# Antibody Fv substitutions against a carrier domain-containing protein

The target was a carrier domain-containing protein: MERNEVLEQLQGIFRSVLNEPELQLNFDMSTNDIDNWDSITNMTIISEIESRYGIHFKMRDIIKSKNVGDMCDVIIRNS

The starting Fv, with heavy (HC) and light (LC) chains each numbered sequentially: VH: QVQLQQSGPRLVRPSQTLSLTCAISGDSVNAEDILWSWIRQSPSRGLEWLGRTLYDDKFYNEYAVSVKSRITVNPDTSRNQFTLQLNSVTPEDTALYYCARSDEEYSDYLLDYWGQGTLVTVSS VL: QSALTQPASVSGSPGQSITISCTGTSSDVDGLRYITWYQQHPDKAPKVLLYYVDKRFSGVSSRFSGSKSGNTASLTISGLQAEDQADYHCSSPGLFMQLVFGGGTKLTVL

In silico complex, binder last:
């Protein structure tokens, strides 16, 4: 699965969970770049990713992820 | 066989610091894919997760929001143990305290080995 | 606010099946995908029975099974035995990846 394909899929999840239908997601974005992306909505986003891909984000991966790119890499590594 | 042996005082006065130690045998406090937690149990609040430590090139700690301002978990690789420190205790901190392990191979959220428990009373 | 609600008590007769519920009570995240069930006898630490809703931990009897529907996870104990009399706790990750426990259910075998 290609990194850009995963990014497009994450964009859909982020738009839905954050209620931001026009959000343009990129690999470098973090919680500091997206107003509605906080600790609460991050948990919802992770849960949606786990459900869609049938994967589990290990605690260490969540703690160490700094941005959307890191999340994509966790998805690819575990898919 | 993994065993968790707890030690520490059973009586602590209000405003003081509660300190408990969990000594590990059959595993390492810095073991790969393992998380180490403190949990407490009281009649009024049931089981309550307090915090955890895990090692991945260094130790990372996470704490329950309810105690985050007062809690520290200290791993010690030389003694193969981890400690709980809870500052500024009140009678509401009276509980049976447990240490426990999670193996990421099963689930980060599954506590498969538990210490024997230490009943700590906070009273004047 | 508690994120997980369990009945305070349930009872059953030897040989019957009983079910203990665990219901998410907030809009918290996990959708109950990571529900873990524990059995706790008096004066003992909890012992894991099931994880990931329905997976039995090593050495756990097939009499214990789990399921999930909507915001409710269920632990079912079939062929109830006297030694099943214990407290049962569900747990799930909650906000900030913290562990949340239900209030516990006391099972009485009559």
């Amino acid at each position: 699965m290609e990194r850009n394909e995963v990014l497009e899929q994450l964009q859909g999840i982020f738009r839905s969970v954050l209620n931001e239908p026009e959000l343009q997601l990129n690999f470098d974005m973090s919680t500091n770049d997206i107003d509605n992306w906080d600790s609460i909505t991050n948990m919802t986003i992770i849960s949606e990713i786990e459900s869609r891909y049938g994967i589990h984000f290990k605690m260490r991966d969540i703690i160490k992820s700094k941005n959307v790119g890191d999340m994509c890499d966790v998805i690819i590594r575990n898919s | 066989q993994v065993q968790l042996q707890q030690s520490g005082p059973r009586l602590v006065r209000p405003s003081q610091t509660l300190s408990l130690t969990c000594a590990i045998s059959g595993d390492s406090v810095n073991a790969e894919d393992i998380l180490w937690s403190w949990i407490r149990q009281s009649p009024s609040r049931g089981l309550e997760w307090l915090g955890r430590t895990l090692y991945d090139d260094k130790f990372y700690n996470e704490y329950a929001v309810s105690v985050k301002s007062r809690i520290t978990v200290n791993p010690d690789t030389s003694r193969n143990q981890f400690t709980l420190q809870l500052n500024s205790v009140t009678p509401e901190d009276t509980a049976l305290y447990y240490c426990a392990r999670s193996d990421e191979e099963y689930s980060d959220y599954l506590l498969d080995y538990w210490g024997q428990g230490t009943l700590v009373t906070v009273s004047s | 606010q508690s994120a997980l609600t369990q009945p305070a008590s349930v009872s059953g007769s030897p040989g019957q099946s009983i079910t203990i519920s665990c219901t998410g009570t907030s809009s918290d995240v996990d959708g109950l995908r990571y529900i873990t069930w524990y059995q706790q006898h008096p004066d003992k630490a909890p012992k894991v029975l099931l994880y990931y809703v329905d997976k039995r931990f090593s050495g756990v009897s097939s009499r214990f099974s789990g399921s999930k529907s909507g915001n409710t996870a269920s632990l079912t104990i079939s062929g109830l035995q006297a030694e099943d009399q214990a407290d049962y706790h569900c747990s799930s990750p909650g906000l900030f990846m913290q562990l949340v426990f239900g209030g516990g259910t006391k099972l009485t075998v009559l």

All structures and binding changes here were predicted by a computational model, not measured.

## Step 1: LC Leu95Val

LC Leu95, in CDR-L3, had no consistent contact with the target. Shortening it to valine left predicted binding essentially unchanged.

Valine rested against target Ile40, but LC Tyr34 lost target His56, and LC Asp30 came near the like-charged target Glu48. These effects may have cancelled, and the starting design was kept.

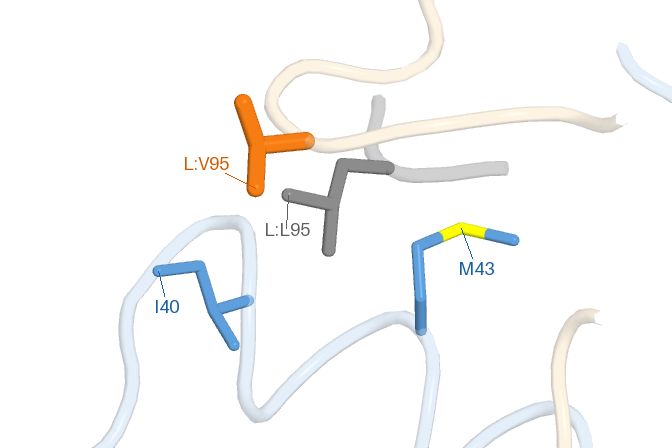
LC Leu95Val near target Ile40 and Met43, with the old side chain gray, the new one orange and target residues blue. Here and below, any dashes link polar atoms that lie close in one sampled model; the description keeps to bonds found in a majority of the models.

## Step 2: HC Asp108Ile, LC Arg33Lys and LC Leu95Met

HC Asp108, in CDR-H3, lay against target Lys58 and Met59, hydrogen bonding to target His56 and the Met59 backbone. LC Arg33, in CDR-L1, formed a salt bridge with target Glu50 and a hydrogen bond to the target's Ser47 backbone. LC Leu95 had no regular partner.

Predicted affinity was lower, and the set was dropped. The variant could not be placed reliably, leaving its contacts unknown. Isoleucine's inability to make aspartate's hydrogen bonds was one possible cause.

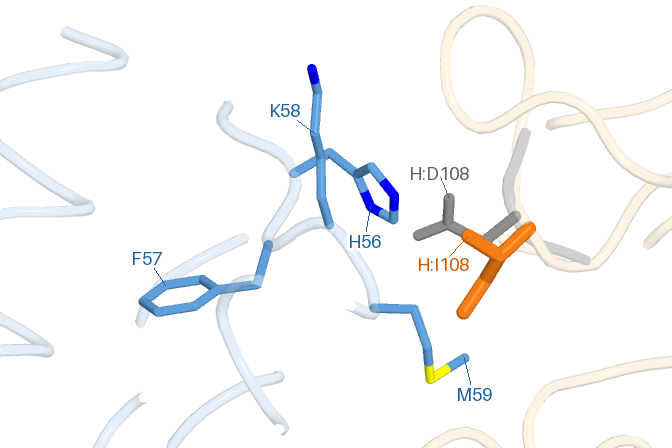
HC Asp108Ile overlaid on the earlier pose, with target His56, Phe57, Lys58 and Met59.

## Step 3: HC Asp56Arg

This substitution reversed the charge of a CDR-H2 aspartate that formed salt bridges with target Arg60 and Lys64. It sharply reduced predicted binding and was discarded.

No dependable pose emerged, but arginine beside these basic residues probably turned attraction into repulsion.

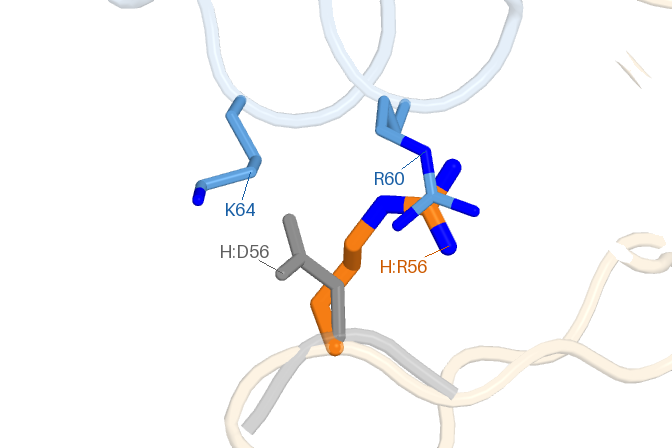
HC Asp56Arg overlaid on the earlier pose, with target Arg60 and Lys64.

## Step 4: HC Tyr109Pro, LC Arg33Lys and LC Phe96Asp

HC Tyr109, in CDR-H3, touched target His56 and Met59. LC Arg33 held target Ser47 and Glu50, while LC Phe96, in CDR-L3, met target Ser39. With all three replaced, predicted binding stayed about the same, so the start remained the best design so far.

The pose shifted. Proline kept the Met59 contact, lysine only grazed Ser47, and aspartate brushed target Ile62, Ile63, Ser65 and Lys66. New contacts from HC Glu104 to target Met59 and the Arg60 backbone may have offset the losses.

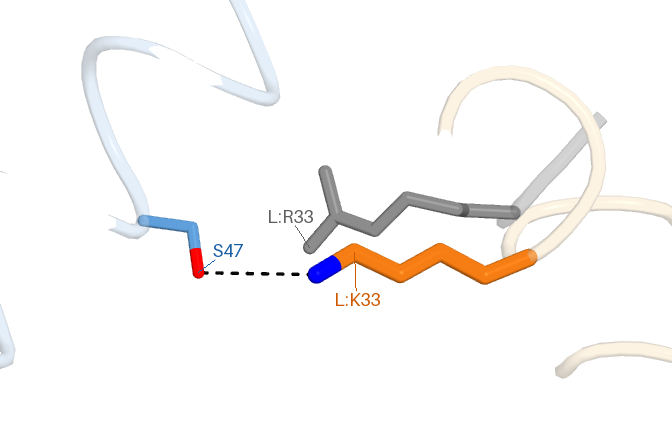
LC Arg33Lys near target Ser47, with the old binder overlaid on the new pose.

## Step 5: HC Tyr60Trp, HC Glu104Asp and LC Leu95Ser

HC Tyr60, in CDR-H2, leaned on target Ile63. HC Glu104, in CDR-H3, touched target Lys58 and paired with target Arg60, while LC Leu95 was unengaged. There was little change in predicted affinity, and none of the substitutions was retained.

Tryptophan reached target Ile63 and Lys64, and serine skimmed target Ser39 and Ile40. HC Asp104 and Glu105 formed salt bridges with Lys58, while those from HC 56 and 104 to Arg60 disappeared. This looked like an even trade between basic partners.

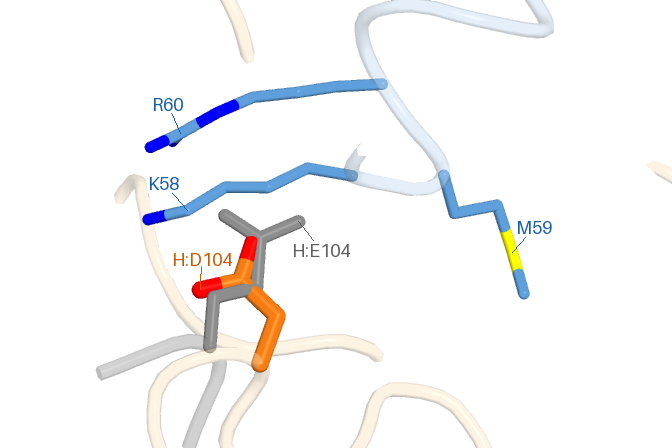
HC Glu104Asp with target Lys58, Met59 and Arg60.

## Step 6: HC Leu35Phe, HC Asp108Leu and LC Phe96Leu

HC Leu35, in CDR-H1, touched target Met59, whose backbone was hydrogen bonded to HC Asp108. LC Phe96 sat against target Ser39. Together the substitutions reduced predicted binding and were set aside.

The new pose was too uncertain to interpret. Phenylalanine may have crowded Met59, or losing aspartate's hydrogen bonds may have mattered.

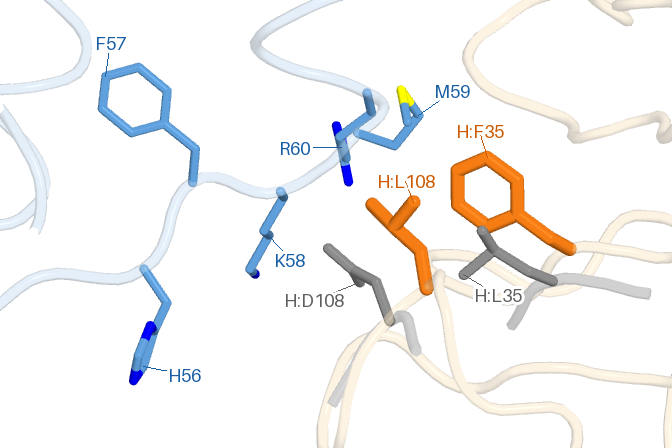
HC Asp108Leu and HC Leu35Phe with target His56 through Arg60.

## Step 7: LC Tyr34Gly

LC Tyr34, in CDR-L1, packed against and hydrogen bonded to target Glu50 and His56. Removing its side chain improved predicted binding, making this the best design so far.

The contacts did not explain the gain. Glycine found no lasting partner, LC Arg33 lost its salt bridge to target Glu50, HC Asp108 lost its hydrogen bond to target His56, and HC Glu62 left target Ile63.

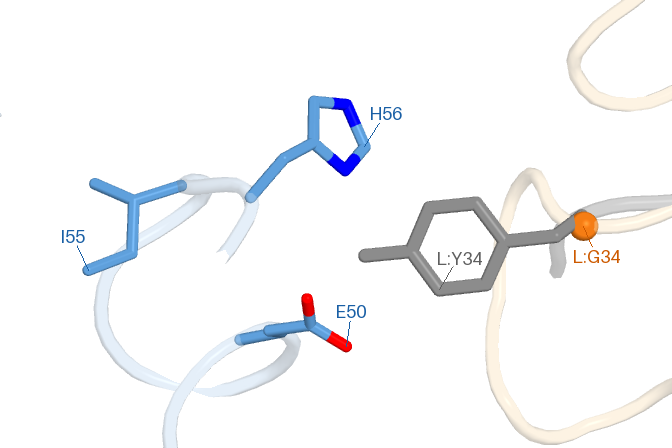
LC Tyr34Gly with target Glu50, Ile55 and His56.

## Step 8: LC Arg33Tyr

With LC Gly34 in place, LC Arg33 only brushed target Gly54 and Ile55. Tyrosine gave lower predicted affinity, so arginine stayed.

The ring settled against target His56 and LC Leu32 met target Glu50, but the HC Tyr55 backbone lost its hydrogen bond to target Arg60. That loss, or removing a positive charge near Glu50, may have outweighed the added packing.

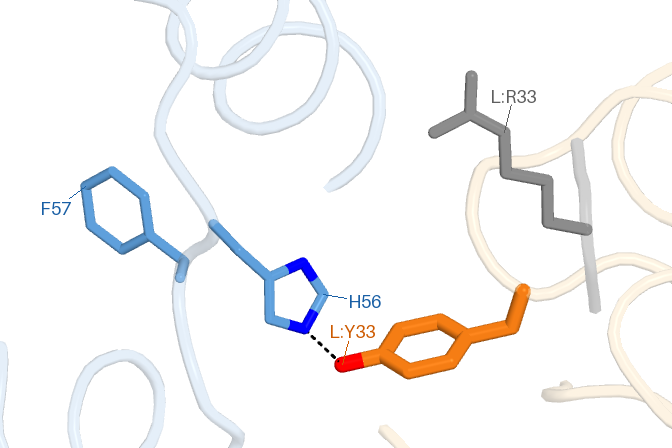
LC Arg33Tyr near target His56 and Phe57, with the old binder overlaid on the new pose.

## Step 9: HC Asp108Val, LC Arg33Leu and LC Tyr52Asn

HC Asp108 still touched target Lys58 and hydrogen bonded to the target's Met59 backbone. LC Arg33 made only glancing contacts, and LC Tyr52, in CDR-L2, lay against target His56. Predicted binding was greatly reduced, and the variant was dropped.

No reliable complex was obtained. This was another hydrophobic replacement of Asp108 in a variant that fared poorly, suggesting that its bond to the target backbone mattered, although other substitutions accompanied it each time.

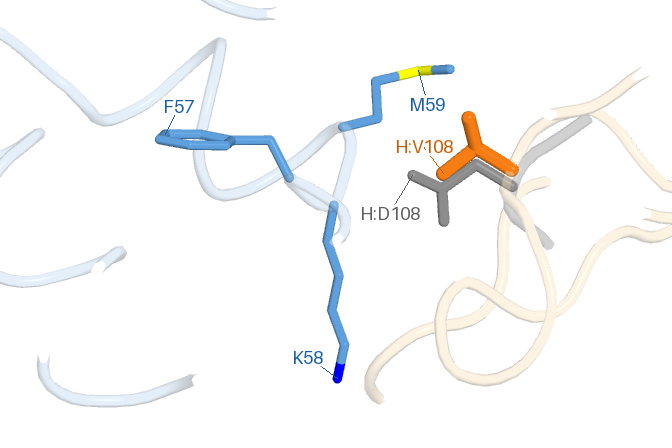
HC Asp108Val overlaid on the earlier pose, with target Phe57, Lys58 and Met59.

## Step 10: HC Tyr60Arg

Arginine replaced the HC Tyr60 ring that rested on target Ile63. Predicted affinity held roughly level, and tyrosine was kept.

Arginine also packed against Ile63, and LC Arg33 regained its salt bridge to target Glu50. The long aliphatic stem of arginine could plausibly stand in for a ring here.

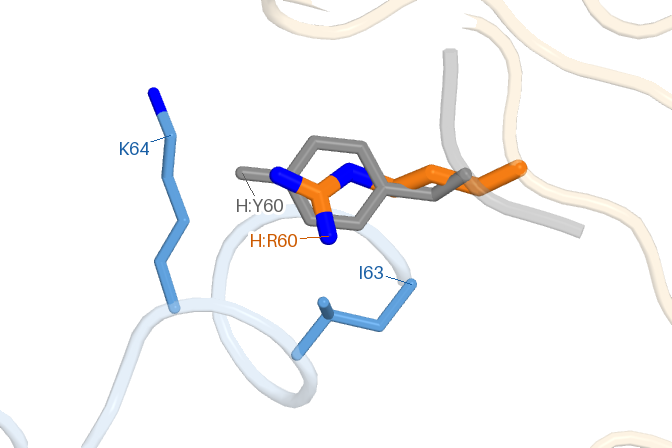
HC Tyr60Arg with target Ile63 and Lys64.

## Step 11: HC Leu35Ile, HC Tyr109Thr and LC Asp30Gly

HC Leu35 and Tyr109 both contacted target Met59, while LC Asp30, in CDR-L1, just reached target Ser47. The combination lowered predicted affinity and was not carried forward.

Isoleucine still touched Met59, but threonine and glycine had no consistent partners. HC Asp56 lost target Arg60 and LC Met97 exchanged target Ile63 for Met43, while LC Arg33 gained polar contacts. Thinner packing around Met59 was a plausible cause, since the tolerated proline at HC 109 had preserved that contact.

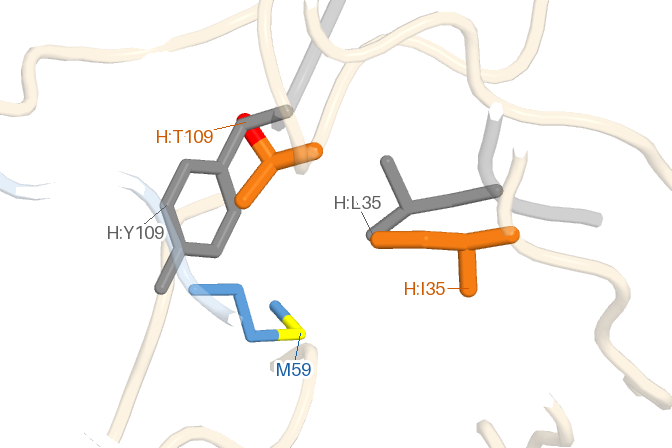
HC Leu35Ile and HC Tyr109Thr with target Met59.

## Step 12: LC Asp30Pro, LC Gly34Tyr and LC Leu95Gly

LC Asp30 grazed target Ser47, LC Gly34 had no regular contact, and LC Leu95 by now rested on target Ile40. This set, which restored the original tyrosine, greatly improved predicted binding and became the best design so far.

Proline lay against Ile40, Met43 and Thr44 on a target helix. Tyrosine hydrogen bonded to target Glu50, which also paired with LC Arg33 again. Glycine only skimmed the helix, while nearby LC Pro93 met target Met43. Proline probably suited this largely nonpolar patch, and glycine may have made room, but their contributions could not be separated from tyrosine's.

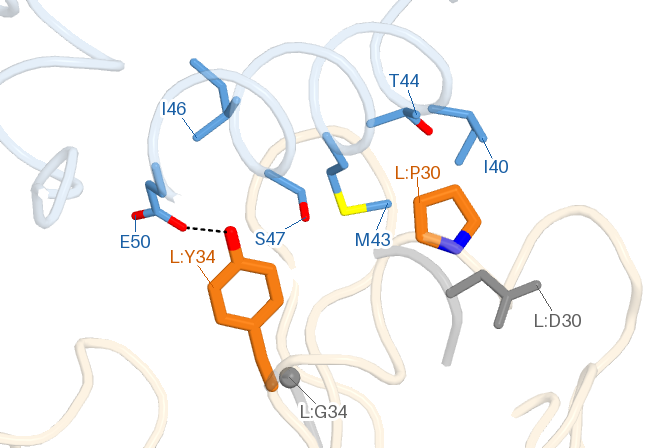
LC Asp30Pro and LC Gly34Tyr near target Ile40, Met43, Thr44 and Glu50, with the old binder overlaid on the new pose.

## Step 13: LC Asp28Glu

LC Asp28, in CDR-L1, made no persistent target contact. Predicted affinity was higher with the longer glutamate, giving a new best design so far.

Glutamate itself scarcely reached target Ile40. However, HC Tyr109 and LC Tyr34 now packed against target Met43, and Tyr34 also met target Ser47, while LC Pro93 left Met43 and LC Met97 left target Ile63. The benefit was probably indirect, through repacking against the helix.

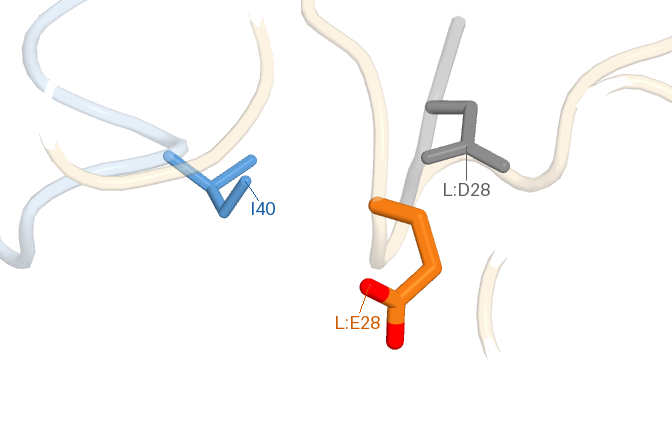
LC Asp28Glu with target Ile40.

## Step 14: LC Pro30Ala

LC Pro30 sat against target Met43 and Thr44. Changing it to alanine reduced predicted binding, so proline stayed.

Alanine touched the helix only lightly, and HC Tyr109 and LC Tyr34 both lost Met43, although LC Pro93 regained it. This single substitution suggested that proline's ring contributed through direct packing, loop rigidity or both.

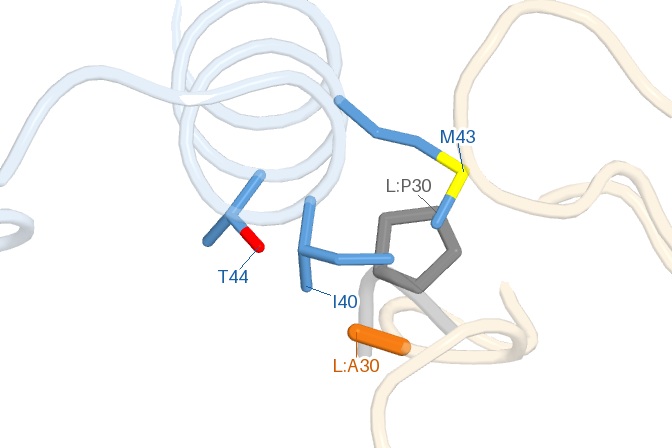
LC Pro30Ala with target Ile40, Met43 and Thr44.

## Step 15: HC Glu32Asp, HC Leu54Lys and HC Asp57Tyr

The backbone of HC Glu32, in CDR-H1, hydrogen bonded to target Arg60. In CDR-H2, HC Leu54 touched target Met59 and HC Asp57 brushed target Lys64. The result was far lower predicted affinity, and the set was rejected.

Without a trustworthy pose, the cause remained uncertain. Lysine would have put a charge against hydrophobic Met59 and near positive Arg60, while tyrosine removed an acid near Lys64.

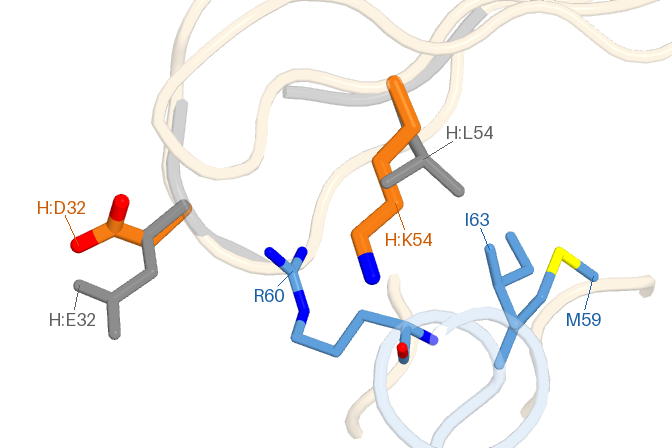
HC Leu54Lys and HC Glu32Asp overlaid on the earlier pose, with target Met59, Arg60 and Ile63.

## The final design: LC Asp28Glu, LC Asp30Pro and LC Leu95Gly

The best design overall came from step 13: VH: QVQLQQSGPRLVRPSQTLSLTCAISGDSVNAEDILWSWIRQSPSRGLEWLGRTLYDDKFYNEYAVSVKSRITVNPDTSRNQFTLQLNSVTPEDTALYYCARSDEEYSDYLLDYWGQGTLVTVSS VL: QSALTQPASVSGSPGQSITISCTGTSSEVPGLRYITWYQQHPDKAPKVLLYYVDKRFSGVSSRFSGSKSGNTASLTISGLQAEDQADYHCSSPGGFMQLVFGGGTKLTVL

It kept the starting HC and LC Tyr34. Its interface was modelled with confidence, and its predicted affinity was far higher than the start's.

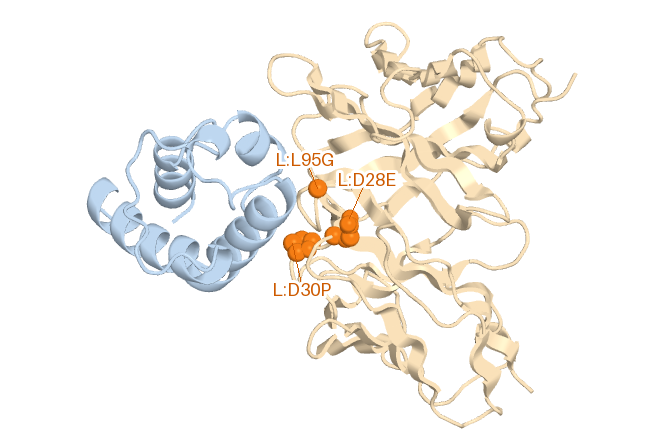
The final complex, with the target pale blue, the binder pale orange and the substitutions LC Asp28Glu, Asp30Pro and Leu95Gly as orange spheres.

## What this target wanted from a binder

The predictions favored nonpolar packing around target Met59, supplied by HC Leu35, Leu54 and Tyr109 and LC Met97, with HC Asp108 hydrogen bonding to its backbone. They also favored acids facing target Lys58, Arg60 and Lys64, most clearly HC Asp56, alongside HC Asp33 and Glu104. HC 60 was more permissive, with tyrosine, tryptophan or arginine all covering target Ile63.

Along the target's Met43 helix, the preferred combination was proline at LC 30, glutamate at LC 28 and glycine at LC 95, though glycine was never tested alone. LC Arg33 and Tyr34 supplied polar partners for target Glu50. The tyrosine's value seemed to depend on its neighbors, since glycine had outperformed it in the starting design.

The predictions argued against a positive charge at HC 56, alanine at LC 30 and tyrosine at LC 33. Less directly, from combined substitutions, they also disfavored hydrophobic residues at HC 108, lysine at HC 54 and losing the HC 109 contact with target Met59.